Side-chain changes in a minibinder against LptC

The target is the LPS export ABC transporter periplasmic protein LptC from Flavobacterium.

Target sequence: MINLLPKKRKLKVSLFLMASLFFMSCENSIKEVRKIGVTSINPIGEIEKFNLKYTDSGKIKAVLISPKMVDYTTAEFPFNEFPDGLNLEVYDEKGNKSLVTSKYAIIYSKTDLIELNKNVIITTHDGKRLETEQLYYDQKNEWFFTQKPFKFTNNGSAINGVGIDFSKDFSFLDTQNIQGTYSL

Starting minibinder: MTAEEILKQFKNLKSDEQVFKIDDEKILKTIEELKELFKKEGIPAEIREFRGKGSGPYIRIKRI

Computed backbone of the complex, before any changes:
Amino acid sequence: MINLLPKKRKLKVSLFLMASLFFMSCENSIKEVRKIGVTSINPIGEIEKFNLKYTDSGKIKAVLISPKMVDYTTAEFPFNEFPDGLNLEVYDEKGNKSLVTSKYAIIYSKTDLIELNKNVIITTHDGKRLETEQLYYDQKNEWFFTQKPFKFTNNGSAINGVGIDFSKDFSFLDTQNIQGTYSL
Amino acid sequence: MTAEEILKQFKNLKSDEQVFKIDDEKILKTIEELKELFKKEGIPAEIREFRGKGSGPYIRIKRI
Repeated sequence: MINLLPKKRKLKVSLFLMASLFFMSCENSIKEVRKIGVTSINPIGEIEKFNLKYTDSGKIKAVLISPKMVDYTTAEFPFNEFPDGLNLEVYDEKGNKSLVTSKYAIIYSKTDLIELNKNVIITTHDGKRLETEQLYYDQKNEWFFTQKPFKFTNNGSAINGVGIDFSKDFSFLDTQNIQGTYSL
Repeated sequence: MTAEEILKQFKNLKSDEQVFKIDDEKILKTIEELKELFKKEGIPAEIREFRGKGSGPYIRIKRI
């Protein structure tokens, strides 16, 4: 046959590609369920389109937005799960906003810790950016920390490292291991 | 939080590691108790104190 791609060969290749896509979709769904989640207790409820504002003396300090909150407040150690991610807006004393996003989160009511997991990104109003797989926010101390790898970007400079802790406005920042280019 | 309460919370979540906020006076005793409880339960884990520059102390429990 003069044409190296006959109709029969095109059809076989097309059918194989469709089957491959089908298998990849199923496999991805299974893998996404296994890494982090609640395993041994039942929730008491859910809230869809979750939106919560924290204020102090009439000023907004934080805003929490999520597609879904799952309520585990009857657990001996009460917590709320955000299986579909969390947007956390944090405001400094001047009213400047930092945005924190993740694909998964847990809020621990007794210790005022927020745990953010999966594609954690912080962006400040002045263009600083931090990326990591996991981050804690201590609400009482207003302090972020992780012991995981991170990437920090500021005005085209990038620092990679493992382990960092910092204030909510990045005015204080400490890291244990730094790799990358630093410019002032 | 007590060591038994921490173990129970650790079991409620499937995760590679967890961090628990604890009072400075209690941290060393609680870590010793946690190491005994995790050994008794057969859960291999690294259990260590962690402090940030502006926060802490915490107990970090990492599955190994």

All structures and outcomes described here reflect a prediction model's view of the interface, and none has been measured.

The first design makes the changes K8N and G54I, and predicted affinity increases. The binder's loop residue Gly54 only grazes the target, whereas Ile54 rests against the target's Trp143, Asp165, Phe166 and Phe172 and makes a backbone hydrogen bond to Asp165. In the first helix, Asn8 replaces a salt bridge to target Glu76 with a hydrogen bond. Covering the aromatic patch is a plausible source of the gain, though neither change is isolated. This design becomes the incumbent.

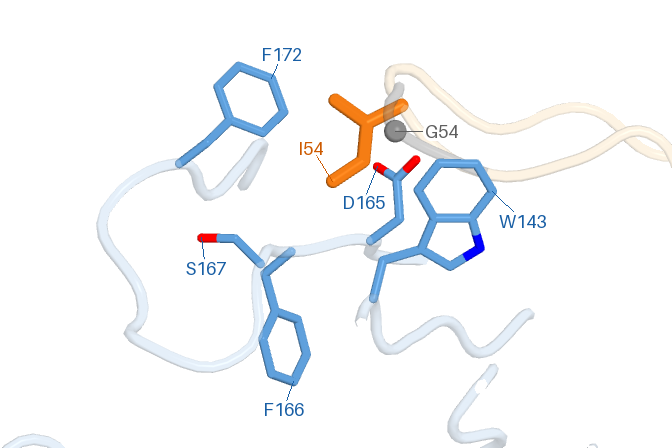
G54I beside target Trp143, Asp165, Phe166 and Phe172, with the old side chain gray, the new one orange and target residues blue. Dashes in these pictures mark polar contacts in a single prediction; the text follows the consensus of the predictions, so the two can differ.

With I31V, in the second helix, the design is far less likely to bind, by the model. Ile31 has no steady contact with the target, yet the variant cannot be placed with confidence. The missing methyl group may matter to the binder's own packing.

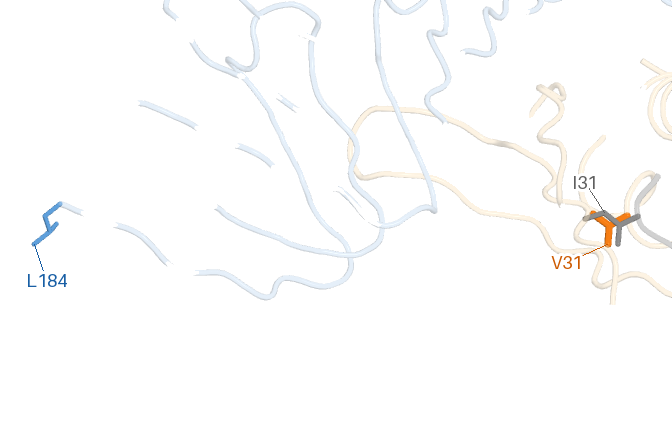
I31V, shown with target Leu184.

K11Q, K53N and Y58M come together, and the modelled interface deteriorates sharply, leaving no reliable binding mode. In the incumbent, Lys11 is peripheral, but Lys53 lies against target Phe172 and Asp174. The binder's Tyr58, on the third strand, meets target Leu113 and Phe145 and hydrogen bonds to Asp138 and Trp143. Methionine offers neither ring nor hydroxyl, which could explain part of the loss.

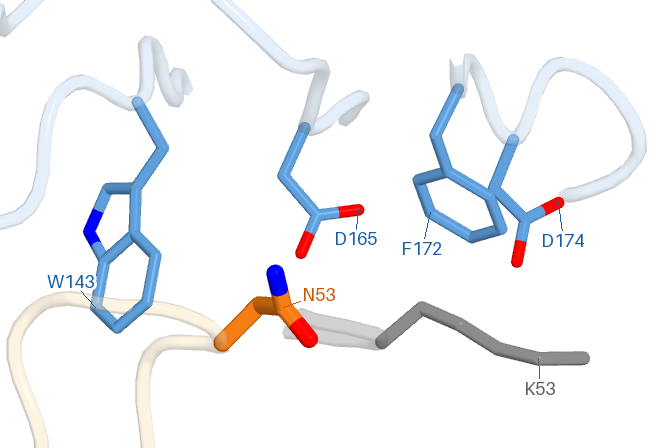
K53N laid onto the earlier pose, with target Trp143, Asp165, Phe172 and Asp174.

Pairing L28V with I31F greatly decreases predicted affinity. Neither of the original second-helix residues holds a steady target contact, but the model again finds no convincing complex. Altering the size of both side chains may disturb the fold that presents the binding surface.

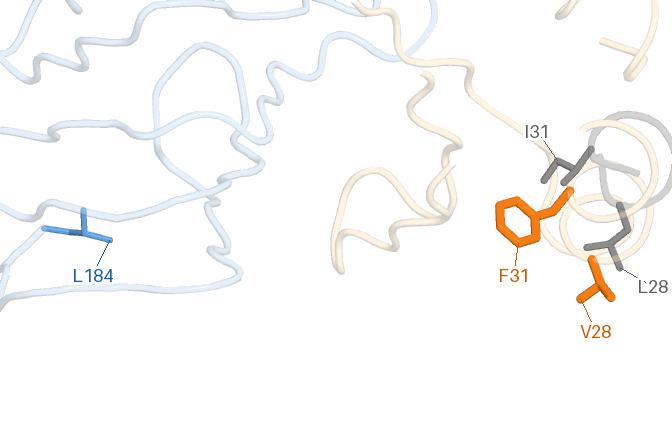
I31F and L28V, shown with target Leu184.

A design carrying I54Q and S55V is much less likely to bind, by the model. Of the target residues that Ile54 reaches, Gln54 keeps only Trp143. Val55 still touches target Trp143 and Phe145 but loses the serine's backbone and side-chain hydrogen bonds to Asp165, and binder Tyr58 loses its bond to Trp143. The loop appears to give up nonpolar coverage and polar anchoring at once.

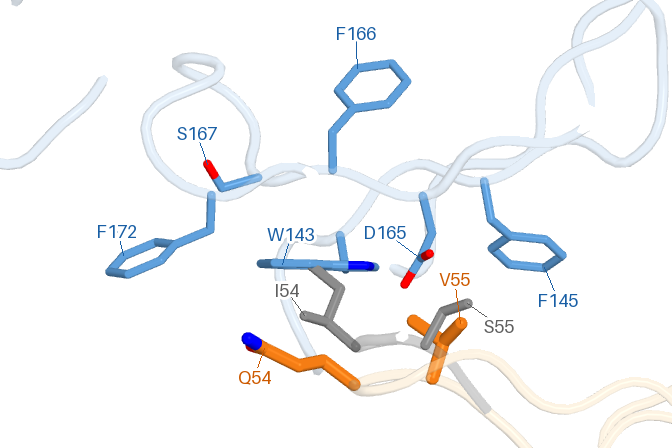
I54Q and S55V among target Trp143, Phe145, Asp165, Phe166 and Phe172.

Under D16E, predicted affinity decreases. The binder's loop residue Asp16 brushes target Lys148, while the longer glutamate, despite its identical charge, finds no lasting partner. Binder Lys53 also leaves target Phe172. These small differences do not clearly explain the result.

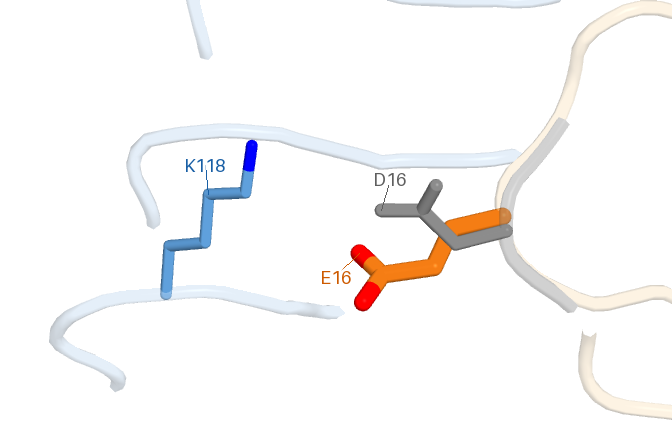
D16E with target Lys118, the old binder laid onto the new pose.

The next design combines I6W, S15H and F50R, and the modelled interface deteriorates. Trp6 gains contact with target Phe77, and His15 exchanges target Ile36 for Tyr104 and a hydrogen bond to Glu115. On the second strand, Arg50 keeps target Gln147 but loses Phe145, while binder Gln9 and Lys21 part from target Phe79 and Thr111, respectively. The new contacts apparently fail to repay those displaced.

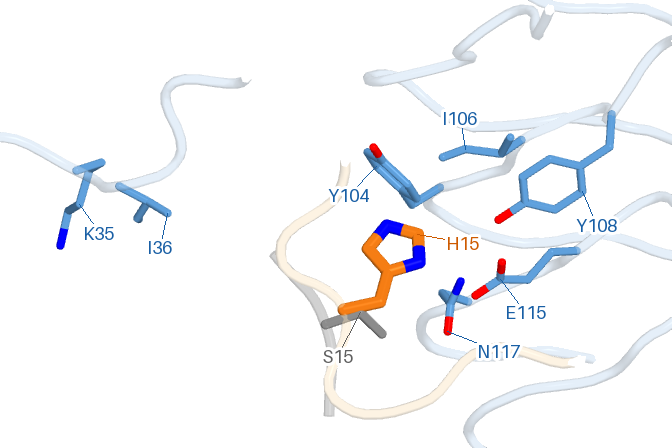
S15H with target Ile36, Tyr104, Glu115 and their neighbours.

With E4Y, E49W and G52N, predicted affinity decreases steeply. Tyr4 only skims target Glu76, and Trp49 has no steady partner. Asn52 settles against target Phe145 and Asp165, but binder Lys53 and Ile54 both lose their backbone hydrogen bonds to Asp165. Asparagine may distort this loop, although the other changes could contribute.

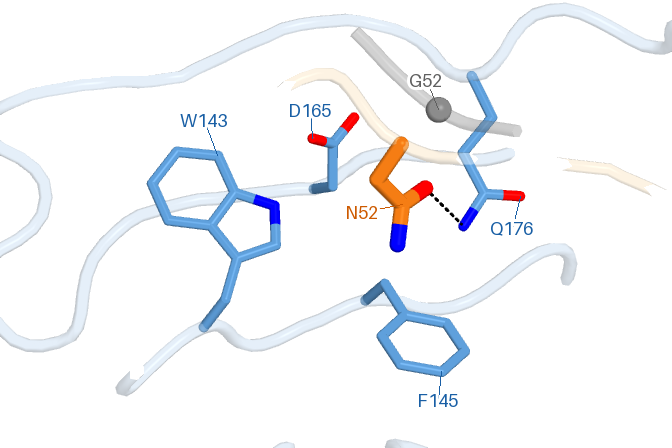
G52N beside target Trp143, Phe145, Asp165 and Gln176.

K14W and S55L together make the design far less likely to bind, by the model, which yields no trustworthy placement. In the incumbent, Lys14 pairs its backbone with that of target Gly37, and Ser55 hydrogen bonds to target Asp165. Leucine, like valine earlier, adds bulk and removes the serine hydroxyl. This suggests a need for a small polar residue at 55, though neither replacement is tested alone.

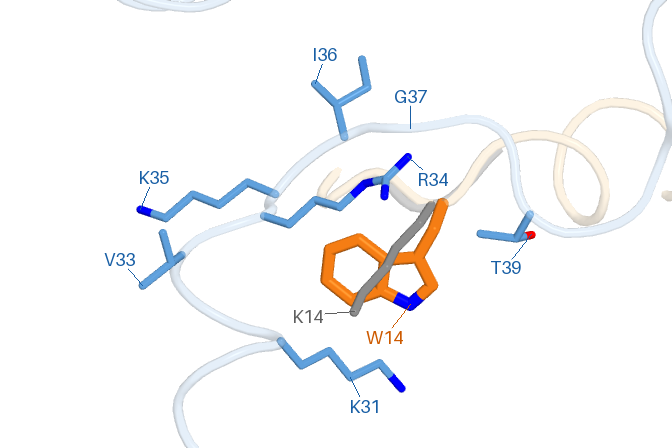
K14W near target Lys35, Ile36, Gly37 and Thr39.

The combination M1L, E5G and E49N leaves predicted affinity about the same. Leu1 takes over the methionine's contact with target Phe77, and position 49 stays out of the interface. Gly5 removes a negative charge close to target Glu76 but also most of the packing there, effects that may cancel. The changes are not kept.

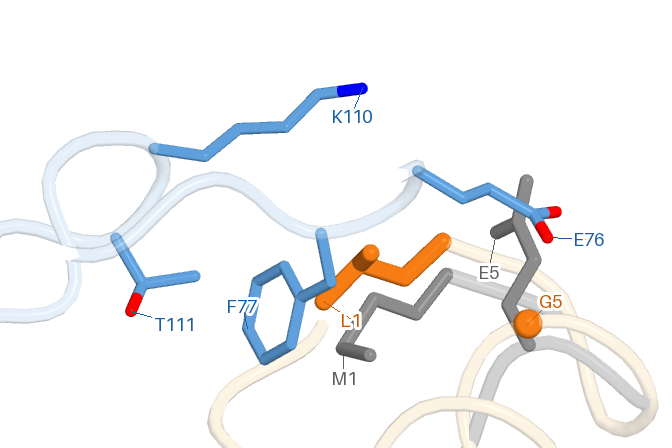
E5G and M1L with target Glu76, Phe77, Lys110 and Thr111.

When I31M accompanies I47V, the modelled interface deteriorates. Neither position, in the second helix and second strand respectively, steadily touches the target before or after, so contacts offer no explanation. An effect on the binder's internal packing would fit all the replacements of Ile31.

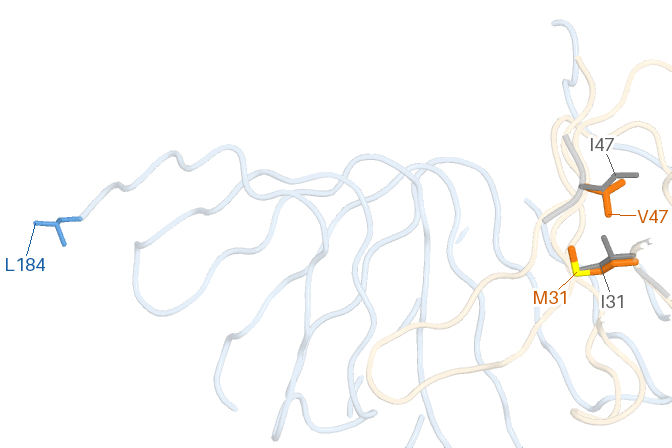
I31M and I47V, shown with target Leu184.

F50V is made alone, and predicted affinity increases greatly. Phe50 lies against target Phe145 and Gln147, whereas Val50 meets Tyr136, and the binder shifts its pose. Binder Gln9 and Leu13 now reach target Ile41, and Gln9 hydrogen bonds to the backbone of target Phe77. The bonds from binder Asn8 to target Glu76 and from binder Asn12 to target Thr39 disappear. A smaller, beta-branched side chain suits a strand and may let the whole binder seat better. The new incumbent carries K8N, G54I and F50V.

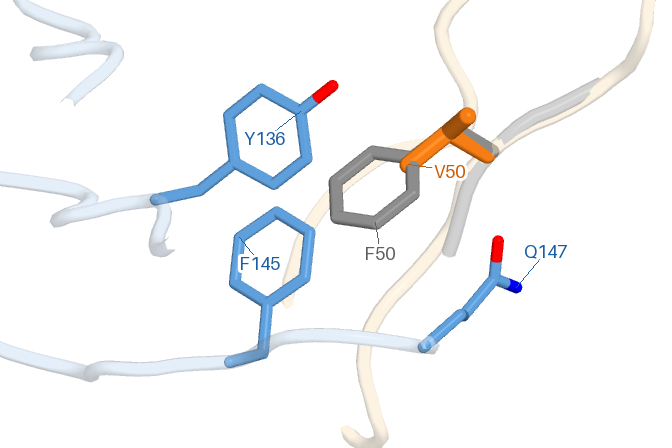
F50V with target Tyr136, Phe145 and Gln147, the old binder laid onto the new pose.

Adding G52S and I54G gives a design less likely to bind, by the model. Ser52 gains packing against target Phe145 and a hydrogen bond to Asp165. Gly54 retains a backbone bond to target Asn141 but lacks the side chain that covered Asn141 and Trp143, and binder Tyr58 loses target Phe145. Removal of the isoleucine seems the likelier cause, in keeping with the first design.

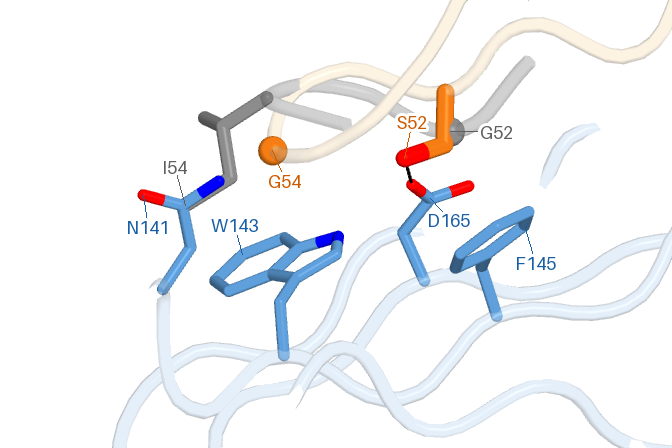
I54G and G52S beside target Asn141, Trp143, Phe145 and Asp165.

With M1Q and Q18L, the modelled interface deteriorates severely. Gln1 retains only a trace of the methionine's contact with target Phe77. On the first strand, Leu18 contacts Phe77 where Gln18 met target Phe79. Binder Glu17 loses its hydrogen bond to target Gln134, and binder Val19 loses target Tyr136, suggesting that the strand sits less well.

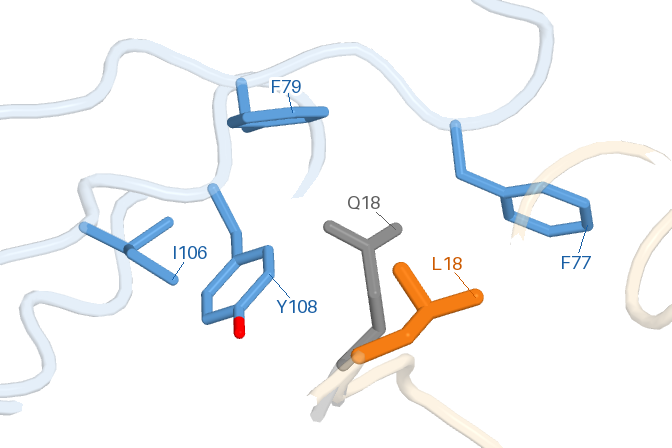
Q18L among target Phe77, Phe79, Ile106 and Tyr108.

R60M, on the third strand, decreases predicted affinity. Arg60 sits near the like charge of target Lys148, and methionine removes that pairing without making a contact of its own. The pose shifts, restoring several contacts seen before F50V and losing those of binder Gln9 and Leu13 with target Ile41. The arginine may help maintain the favored pose despite the apparent repulsion.

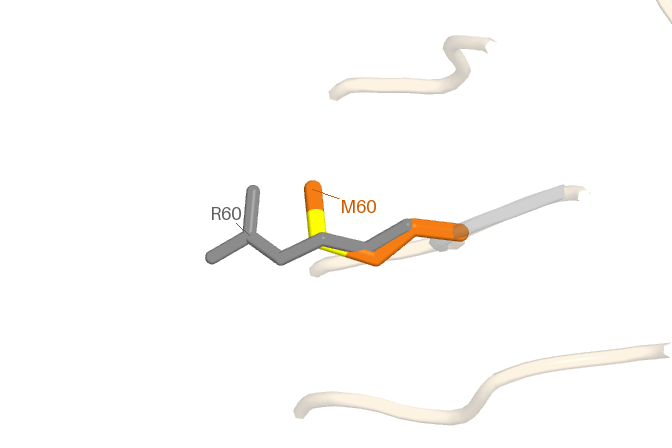
R60M, with the old binder laid onto the new pose.

A design with V50W and R51N is much less likely to bind, by the model. Trp50 leaves target Tyr136 for Phe145 and Gln147, the partners of the original phenylalanine, while position 51 remains marginal. The pose moves, and binder Gln9 and Leu13 again lose target Ile41. This supports the inference that a large ring at 50 hinders the better seating.

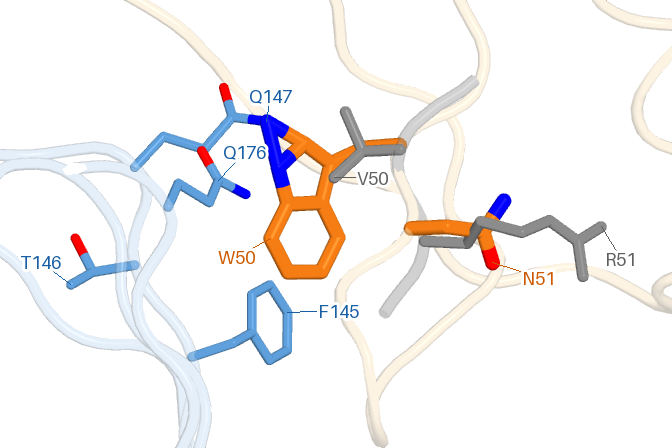
V50W and R51N with target Phe145, Gln147 and Gln176, the old binder laid onto the new pose.

F20Y, V50I and G52S are introduced together, and the modelled interface improves. Ile50 keeps target Tyr136 and, with one more carbon, also reaches Phe145. Ser52 lies against that same ring and hydrogen bonds to target Asp165, while Tyr20 preserves the contact with target Phe77. Positions 50 and 52 supply the new contacts, but the credit cannot be divided. All three changes enter the incumbent.

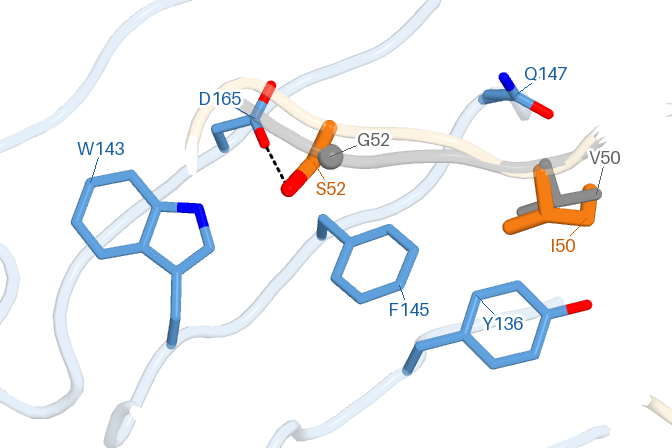
V50I and G52S with target Tyr136, Trp143, Phe145, Gln147 and Asp165.

With S15D, predicted affinity decreases sharply. The binder's loop residue Ser15 hydrogen bonds to target Glu81, and aspartate replaces that bond with two negative charges close together. Repulsion is the probable cause, and the effects extend to the first helix, where Glu5 loses target Phe77 and Gln9 loses target Ile41.

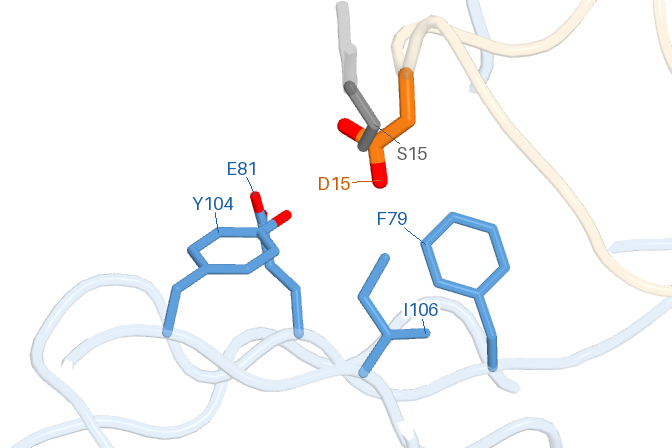
S15D beside target Phe79, Glu81, Tyr104 and Ile106.

The best design overall carries K8N, F20Y, F50I, G52S and G54I. Its interface is modelled with confidence, and its predicted affinity is far above that of the starting binder.

Final sequence: MTAEEILNQFKNLKSDEQVYKIDDEKILKTIEELKELFKKEGIPAEIREIRSKISGPYIRIKRI

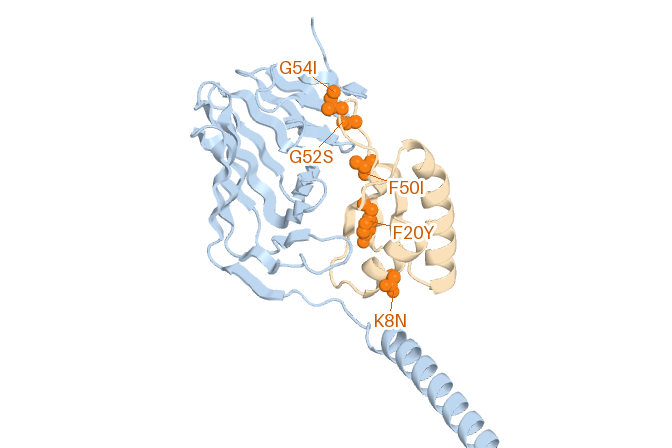
The whole final complex, with the target pale blue, the binder pale orange and side chains that differ from the start as orange spheres.

The predictions favor a binder that covers two aromatic regions of LptC. Around target Tyr136, Trp143 and Phe145, they favor a compact, branched aliphatic residue at binder position 50, the clearest single preference, and isoleucine at 54. Small hydroxyl-bearing residues appear to suit 52 and 55, which in the final model hydrogen bond to target Asp165 and Asp138, respectively. Binder Lys53 adds a salt bridge to target Asp174, and binder Val19 and Tyr58 cover the surface around target Leu113.

Around target Ile41, Phe77 and Phe79, the favored pose uses the binder's nonpolar Met1 and Leu13, an aromatic ring at 20, the packing of Gln18, and hydrogen bonds from Gln9 and Asn12 to the target backbone. Binder position 15 does best with a small, neutral hydrogen bond donor facing target Glu81.

The predictions disfavor aspartate at binder position 15, glutamate at 16 and methionine at 60. On the less direct evidence of combined changes, they also disfavor bulky side chains at 50, glycine or glutamine at 54, and nonpolar residues at 55. They favor keeping Ile31 as well, even though it makes no steady contact with the target.